Interviewer: The target is a bacterial sulfurtransferase, with this sequence: MSYTINGEEREVDSDGYLLEADFSDETVQVIAEAEGVVLTDAHWKIINYMRDKYRDDGHTPNFRNFMKDMAELMPNVDSKGMYDLFPKEGPAKQAVKIAGLPKPYGKGGY

The starting design is an 87-residue minibinder: DIDRVADRFEAKAREVFRRRDEPPERISRTRFRENGIPMEQLIFRSDGSKFIFWLAENGRLRVSRAVRRRNPARTALVIEEVRALAA

In silico complex, binder last:
Amino acid sequence: MSYTINGEEREVDSDGYLLEADFSDETVQVIAEAEGVVLTDAHWKIINYMRDKYRDDGHTPNFRNFMKDMAELMPNVDSKGMYDLFPKEGPAKQAVKIAGLPKPYGKGGY
Amino acid sequence: DIDRVADRFEAKAREVFRRRDEPPERISRTRFRENGIPMEQLIFRSDGSKFIFWLAENGRLRVSRAVRRRNPARTALVIEEVRALAA
Repeated sequence: MSYTINGEEREVDSDGYLLEADFSDETVQVIAEAEGVVLTDAHWKIINYMRDKYRDDGHTPNFRNFMKDMAELMPNVDSKGMYDLFPKEGPAKQAVKIAGLPKPYGKGGY
Repeated sequence: DIDRVADRFEAKAREVFRRRDEPPERISRTRFRENGIPMEQLIFRSDGSKFIFWLAENGRLRVSRAVRRRNPARTALVIEEVRALAA
């Protein structure tokens, strides 16, 4: 399975995560459309957070740390609101997919 | 080939780290793309410090930074010398 991004096929794993991160402007739009998510400013805040974490750490955070950070980043959005924004597989996993990043903690070398 | 470019960069960067008494305890490499350009992120971890480099396929660095933990002067020298490798 793959997505077409910037005219190239970008391979995904069996769980739907890109095998290699893609920071293209088109990436978020393509994957959000495939996931049935209509992007809002709240979505972009979370997506940009995930991209920034990957940029800074070389990986995305685990679910516990993600929800802790979301309490500070998104103080007006409770846990239910997070699941409403990203209803498939919970807000961390779907946000990582739509951000164009590889599977969280799916490889050794945390 | 981004992997070949990154192999050459890593080898040279390891010598800089060693000379500056910052031998890496761990090196992580992850391929990615940015606006269609093949890239590789290299993260060198040494003595609690983390050094992050984004290397483009043409051999240029897009990102070179450190999360300082111990010695800011030595960290700055490492970054400066590694940047010069990709100039």

Where do they meet?

Designer: The binder's strands lie against the target's loop from E20 to S24, its nearby E8 and R10, and a helix end running from K53 to D57, followed by G58. All the structures and binding effects here come from prediction, not from laboratory measurement.

Interviewer: The first candidate is R33P. Binder R33, in the first strand, forms a salt bridge with target E8, lies against R10 despite their like charges, and makes backbone hydrogen bonds with A21 and F23. What is your verdict?

Designer: Unfavourable; predicted binding goes down, and no reliable pose emerges. Proline has neither a positive charge nor a backbone NH, so it probably disrupts both the salt bridge and the backbone pairing.

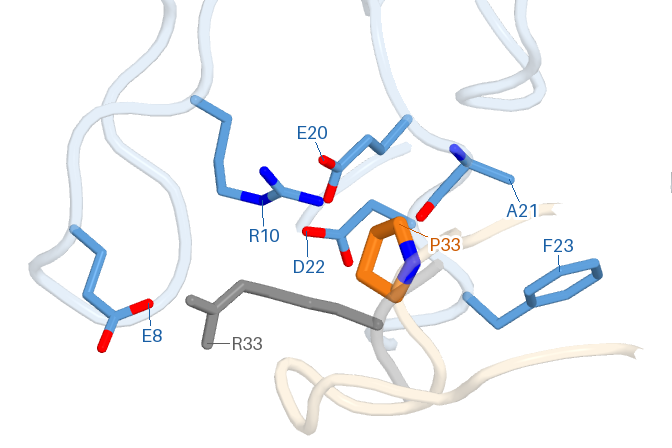
Binder R33P, overlaid on the parent's pose near target E8, R10, A21 and F23, with the old side chain gray, the new one orange and target residues blue. These views use one predicted model apiece and draw its polar contacts as dashes; the text goes by what most predictions agree on, which may be fewer bonds.

Interviewer: Take R26N, E34W and N35Y together. R26 has no consistent partner, E34 rests on target F23, and N35 has a backbone hydrogen bond to S24. Is this a stronger binder?

Designer: No, it is predicted to bind about as well, so the parent stays. N26 remains unengaged, W34 rests on F23, and Y35 lies against F23 and S24, pairing backbones with F23. Binder R33 also reaches target D22. This edge seems to accommodate aromatics without a net benefit.

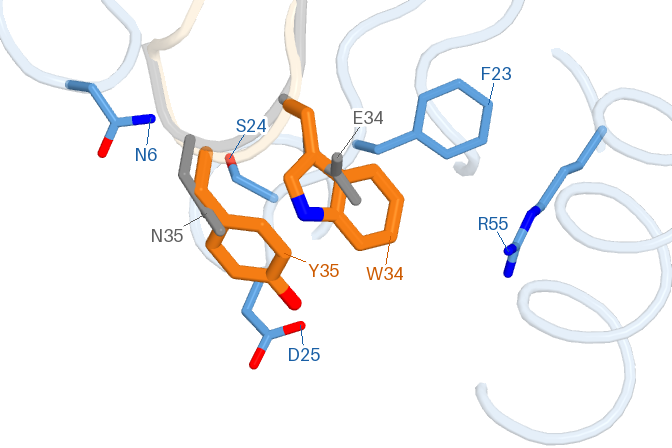
Binder E34W and N35Y beside target F23 and S24.

Interviewer: Binder K50, in the third strand, bonds to the backbone of target D56 and forms a salt bridge with D57. I need something at least as good as the parent. Does K50T clear that bar?

Designer: No, it falls short in the prediction, with no dependable placement. A short, branched threonine may be unable to reach either partner.

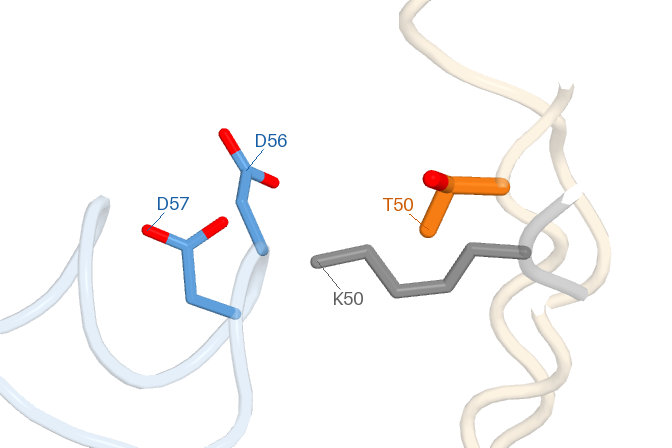
Binder K50T near target D56 and D57.

Interviewer: Binder R31 lies against target E20 in a salt bridge. Should I expect R31E to leave binding intact or change it?

Designer: Expect a change for the worse. The complex becomes uncertain, plausibly because attraction to E20 turns into repulsion.

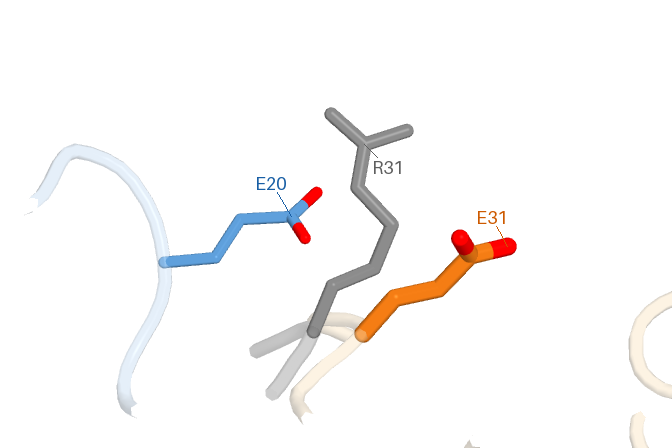
Binder R31E near target E20.

Interviewer: In the second strand, binder I43 only grazes target D57 and G58. Would I43T tighten or loosen the grip?

Designer: Loosen it, by prediction, and the binder finds no convincing pose. Such light contact hardly explains that. Isoleucine's hydrophobic bulk may help support the binding face.

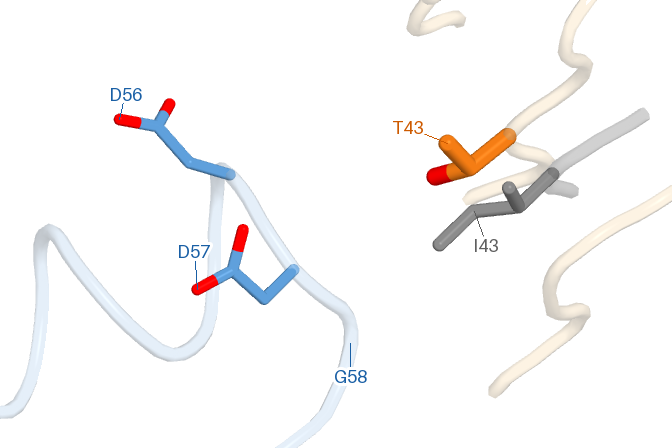
Binder I43T near target D56, D57 and G58.

Interviewer: Back at binder R33, with its bridge to target E8 and backbone bonds to A21 and F23, how do you judge R33Y?

Designer: Unfavourable; computed binding drops, and the pose is unresolved. Tyrosine keeps the backbone NH that proline lacks, which suggests that arginine's side chain matters too.

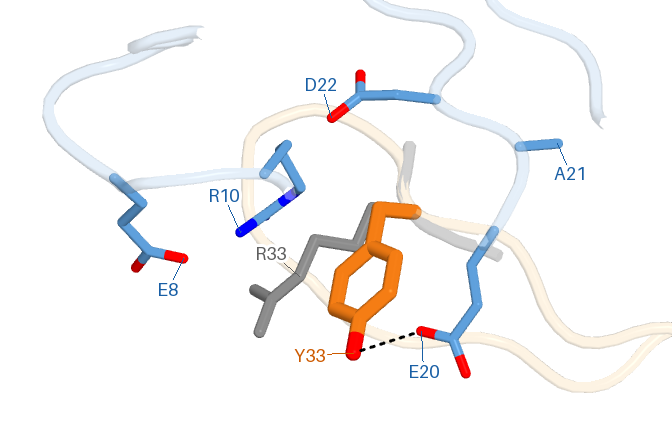
Binder R33Y near target E8, R10 and E20.

Interviewer: Binder Q41, in the second strand, brushes target Y54, R55 and G58. Does Q41N make a stronger binder?

Designer: No, predicted binding is about level, and the parent is kept. N41 hydrogen-bonds to the backbone of R55, while target E20 switches its salt bridge from binder R31 to R33. The changes apparently add up to little.

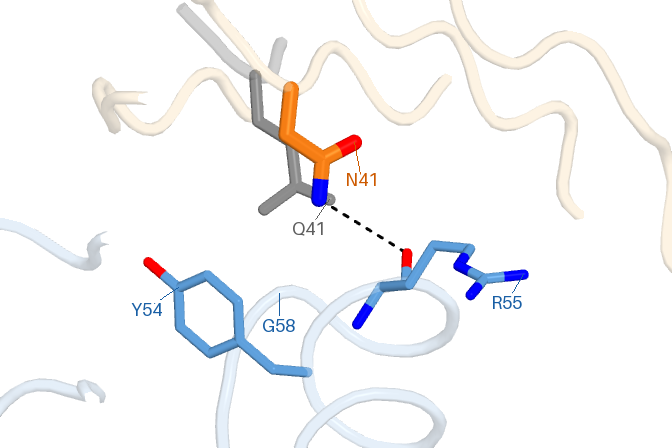
Binder Q41N beside target Y54, R55 and G58.

Interviewer: Binder N35 sits in a loop, with that backbone hydrogen bond to target S24. Does N35R at least match the parent?

Designer: No, it is predicted to fall short, and its position on the target is unclear. The earlier candidate containing tyrosine here holds up, so size alone seems an unlikely cause. The contacts leave this unexplained.

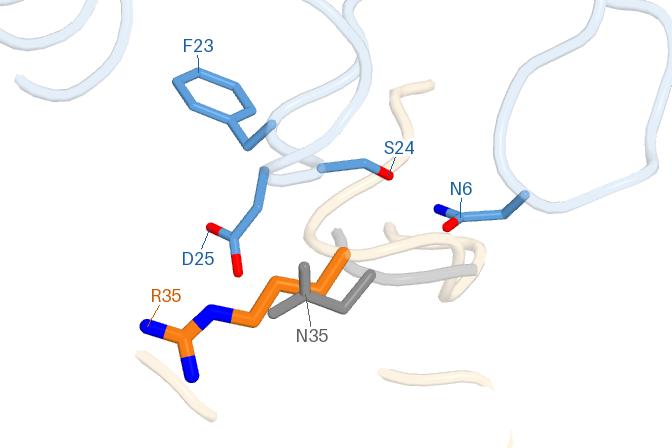
Binder N35R, overlaid on the parent's pose near target F23, S24 and D25.

Interviewer: Would Q41M, replacing that light touch on target Y54, R55 and G58, leave binding as it is?

Designer: It changes predicted binding for the better, and this becomes the parent. M41 settles against Y54 and R55. A flexible, nonpolar chain probably covers the ring and arginine's hydrocarbon stem better than either amide does.

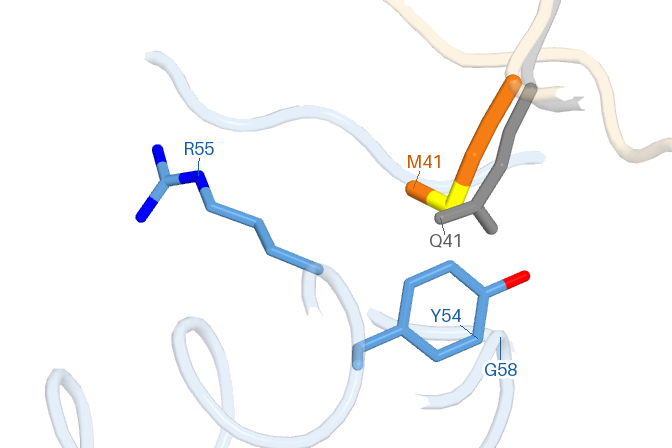
Binder Q41M beside target Y54, R55 and G58.

Interviewer: Binder R45, in the second strand, has no lasting contact with the target. Does R45K tighten or loosen the hold?

Designer: Likely neither, the prediction says, so R45 stays. Lysine keeps the charge and is equally unengaged.

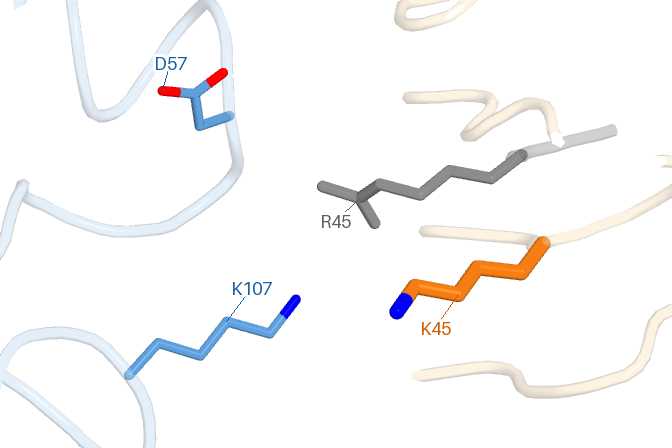
Binder R45K with target D57 and K107.

Interviewer: Now T30R, I52V and W54E. In the parent, binder T30 rests on target Y54, I52 skims R55 and D56, and binder W54 lies against R55. Your verdict?

Designer: Favourable; modelled binding goes up, and all three carry forward. R30 hydrogen-bonds to the backbone of target G58, V52 still skims the same residues, and binder E54 forms a salt bridge with target R55. Binder R65 also gains a bond to R55's backbone. Better polar pairing may be responsible, but this candidate cannot apportion the credit.

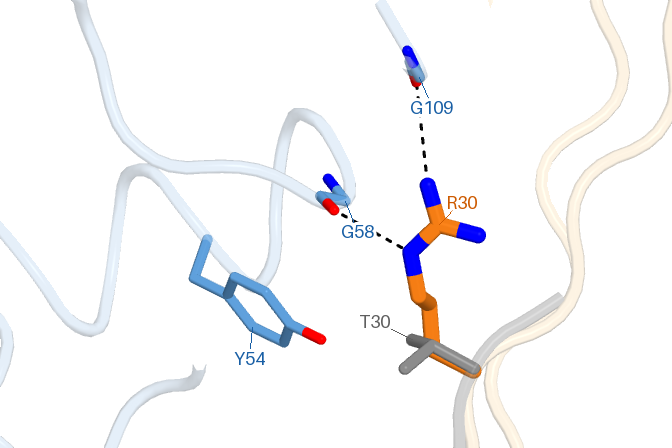
Binder T30R near target Y54, G58 and G109.

Interviewer: Binder I43 still makes only glancing contact with target D57 and G58. Is the I43V variant stronger?

Designer: No, it is predicted to be much weaker. V43 loses steady contact, although binder R30 now lies on target Y54 and K50 bonds to the backbone of target D57. That is a large cost for one methylene. As with threonine, the smaller side chain may leave the face poorly supported.

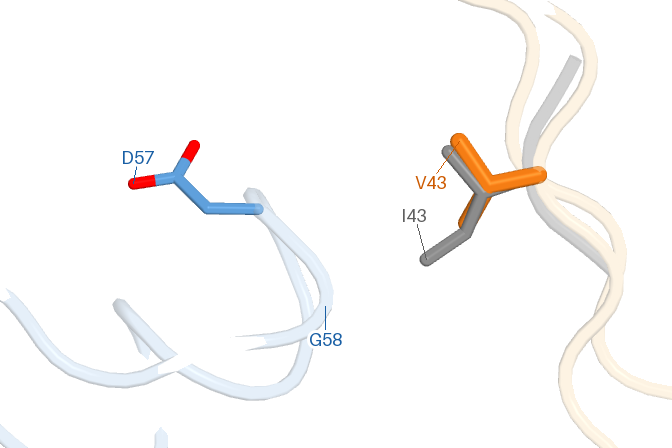
Binder I43V near target D57 and G58.

Interviewer: Consider R30K, R65A and V67D. R30 bonds to the backbone of target G58. In the fourth strand, R65 bonds to target R55's backbone and bridges to D56, while V67 rests on D56. Does this meet the parent's standard?

Designer: No, computed binding falls short. K30 keeps the G58 bond, but A65 and D67 both disengage. Removing a positive charge and adding a negative one near D56 is the likely problem, though neither is tested alone.

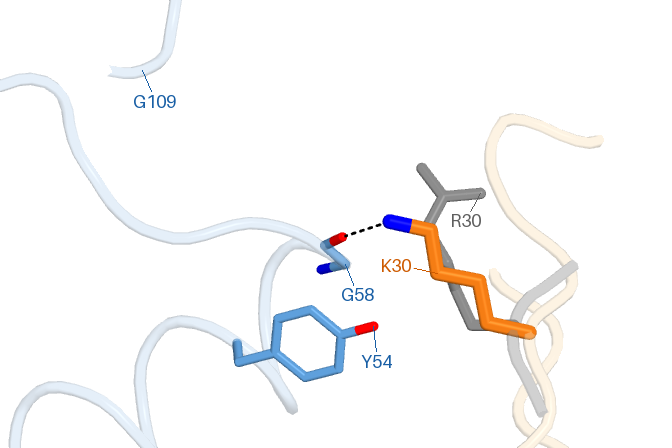
Binder R30K near target Y54, G58 and G109.

Interviewer: What about R26D, F32V and I43V? In this parent, R26 touches target G109, F32 lies on A21 and F23, and I43 grazes D57 and G58. Should binding survive unchanged?

Designer: Expect it to be far worse, with no trustworthy pose. I43V is already very costly alone, so the other two cannot be judged separately, although valine would presumably cover less of F23.

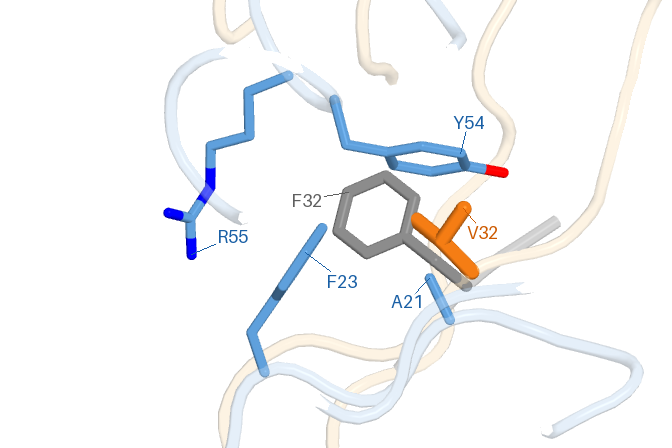
Binder F32V near target A21 and F23.

Interviewer: Binder E54 has its salt bridge with target R55. Would E54Q tighten or loosen things?

Designer: Loosen them, according to the prediction. Q54 bonds to R55's backbone instead, and binder R65 loses its bond there. Binder K50 trades its bridge with target D57 for packing and a backbone bond, and M41 reaches target G58. Since glutamine is nearly the same shape, glutamate's charge probably matters.

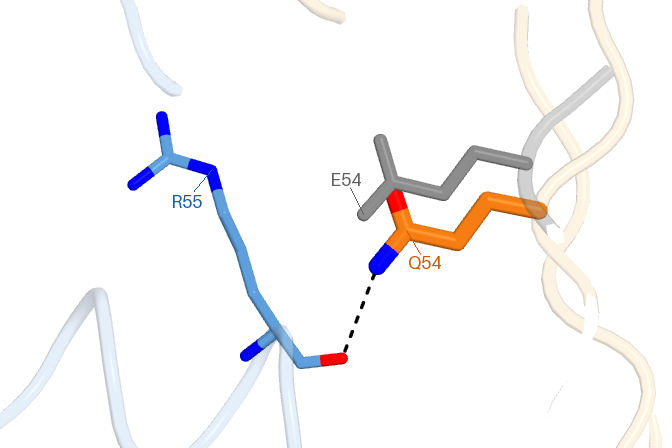
Binder E54Q beside target R55.

Interviewer: Here are F32M, N35H and I43H. The old residues provide, respectively, packing against target A21 and F23, a backbone bond to S24, and slight contact with D57 and G58. How do you rate them?

Designer: Very unfavourable; predicted binding drops sharply and no pose is credible. Losing I43 fits the earlier pattern, but any of the three could contribute.

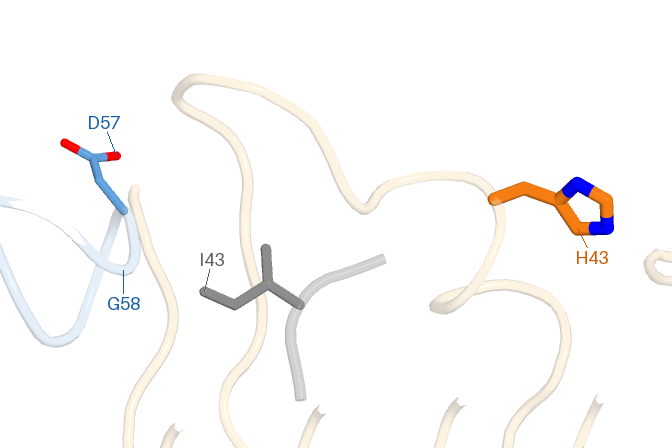
Binder I43H, overlaid on the parent's pose near target D57 and G58.

Interviewer: Binder K50 currently forms a salt bridge with target D57. Is K50N a stronger binder?

Designer: Yes, it is predicted to be stronger, and becomes the parent. N50 hydrogen-bonds to D57 and the backbone of D56. Binder R30 also settles on target Y54, while binder R68 approaches the like-charged target K53. The amide may offer a bonding geometry that threonine lacks, though the K50T candidate has a different parent.

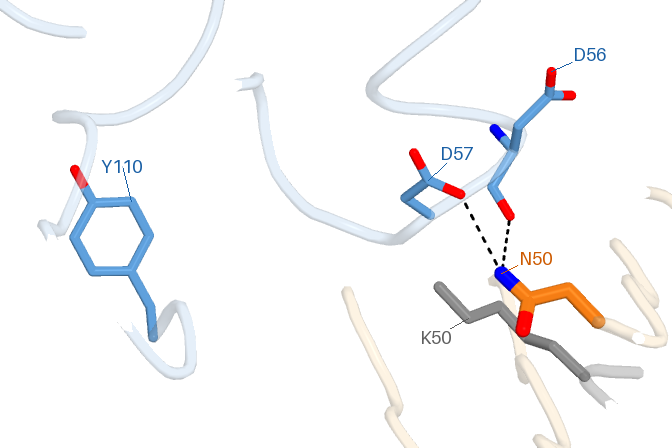
Binder K50N near target D56, D57 and Y110.

Interviewer: Binder S64, in the fourth strand, makes no regular target contact. Does S64G keep up with the parent?

Designer: Yes, it roughly matches it in the prediction, but is not adopted. G64 is also out of contact, and binder R68 no longer sits close to target K53. The position seems to contribute little.

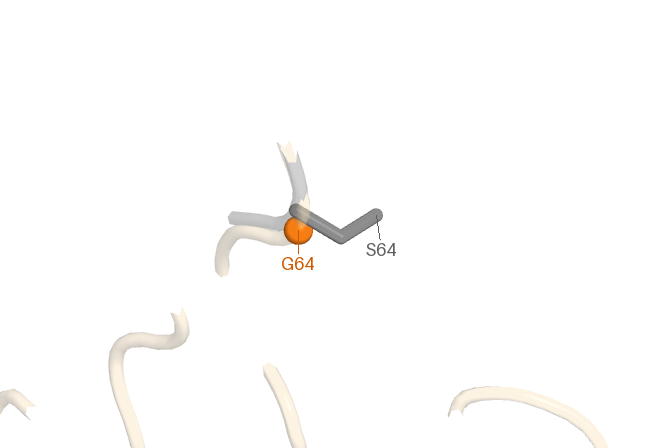
Binder S64G, with no target residue close enough to draw.

Interviewer: Which design is best overall?

Designer: The one carrying T30R, Q41M, K50N, I52V and W54E. It has a confident modelled interface and is predicted to bind far better than the start. Its sequence is: DIDRVADRFEAKAREVFRRRDEPPERISRRRFRENGIPMEMLIFRSDGSNFVFELAENGRLRVSRAVRRRNPARTALVIEEVRALAA

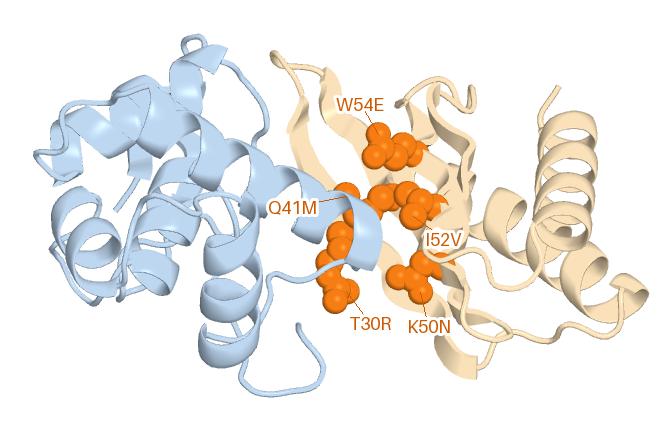
The final complex, with the target pale blue, the binder pale orange and side chains that differ from the start as orange spheres.

Interviewer: So what does this target want?

Designer: Along the binder's first strand, the predictions favour arginines at 31 and 33, facing target E20 and E8, with backbone pairing to A21 and F23. F32 covers those same residues, though it is never changed alone.

At the target's helix end, they favour methionine at binder 41 against Y54 and R55, glutamate at binder 54 opposite R55, and asparagine at 50 for D56 and D57. Isoleucine at 43 looks especially important, and ends up packed against D57. Binder R30 bonds to target G58, V52, R65 and V67 meet D56, and R68 bridges to D57, though their individual worth is untested.

The predictions argue against shrinking I43, reversing the charge at 31, putting proline or tyrosine at 33, arginine at 35 or threonine at 50, and neutralising binder E54. They also suggest caution about making the surface opposite target D56 more acidic.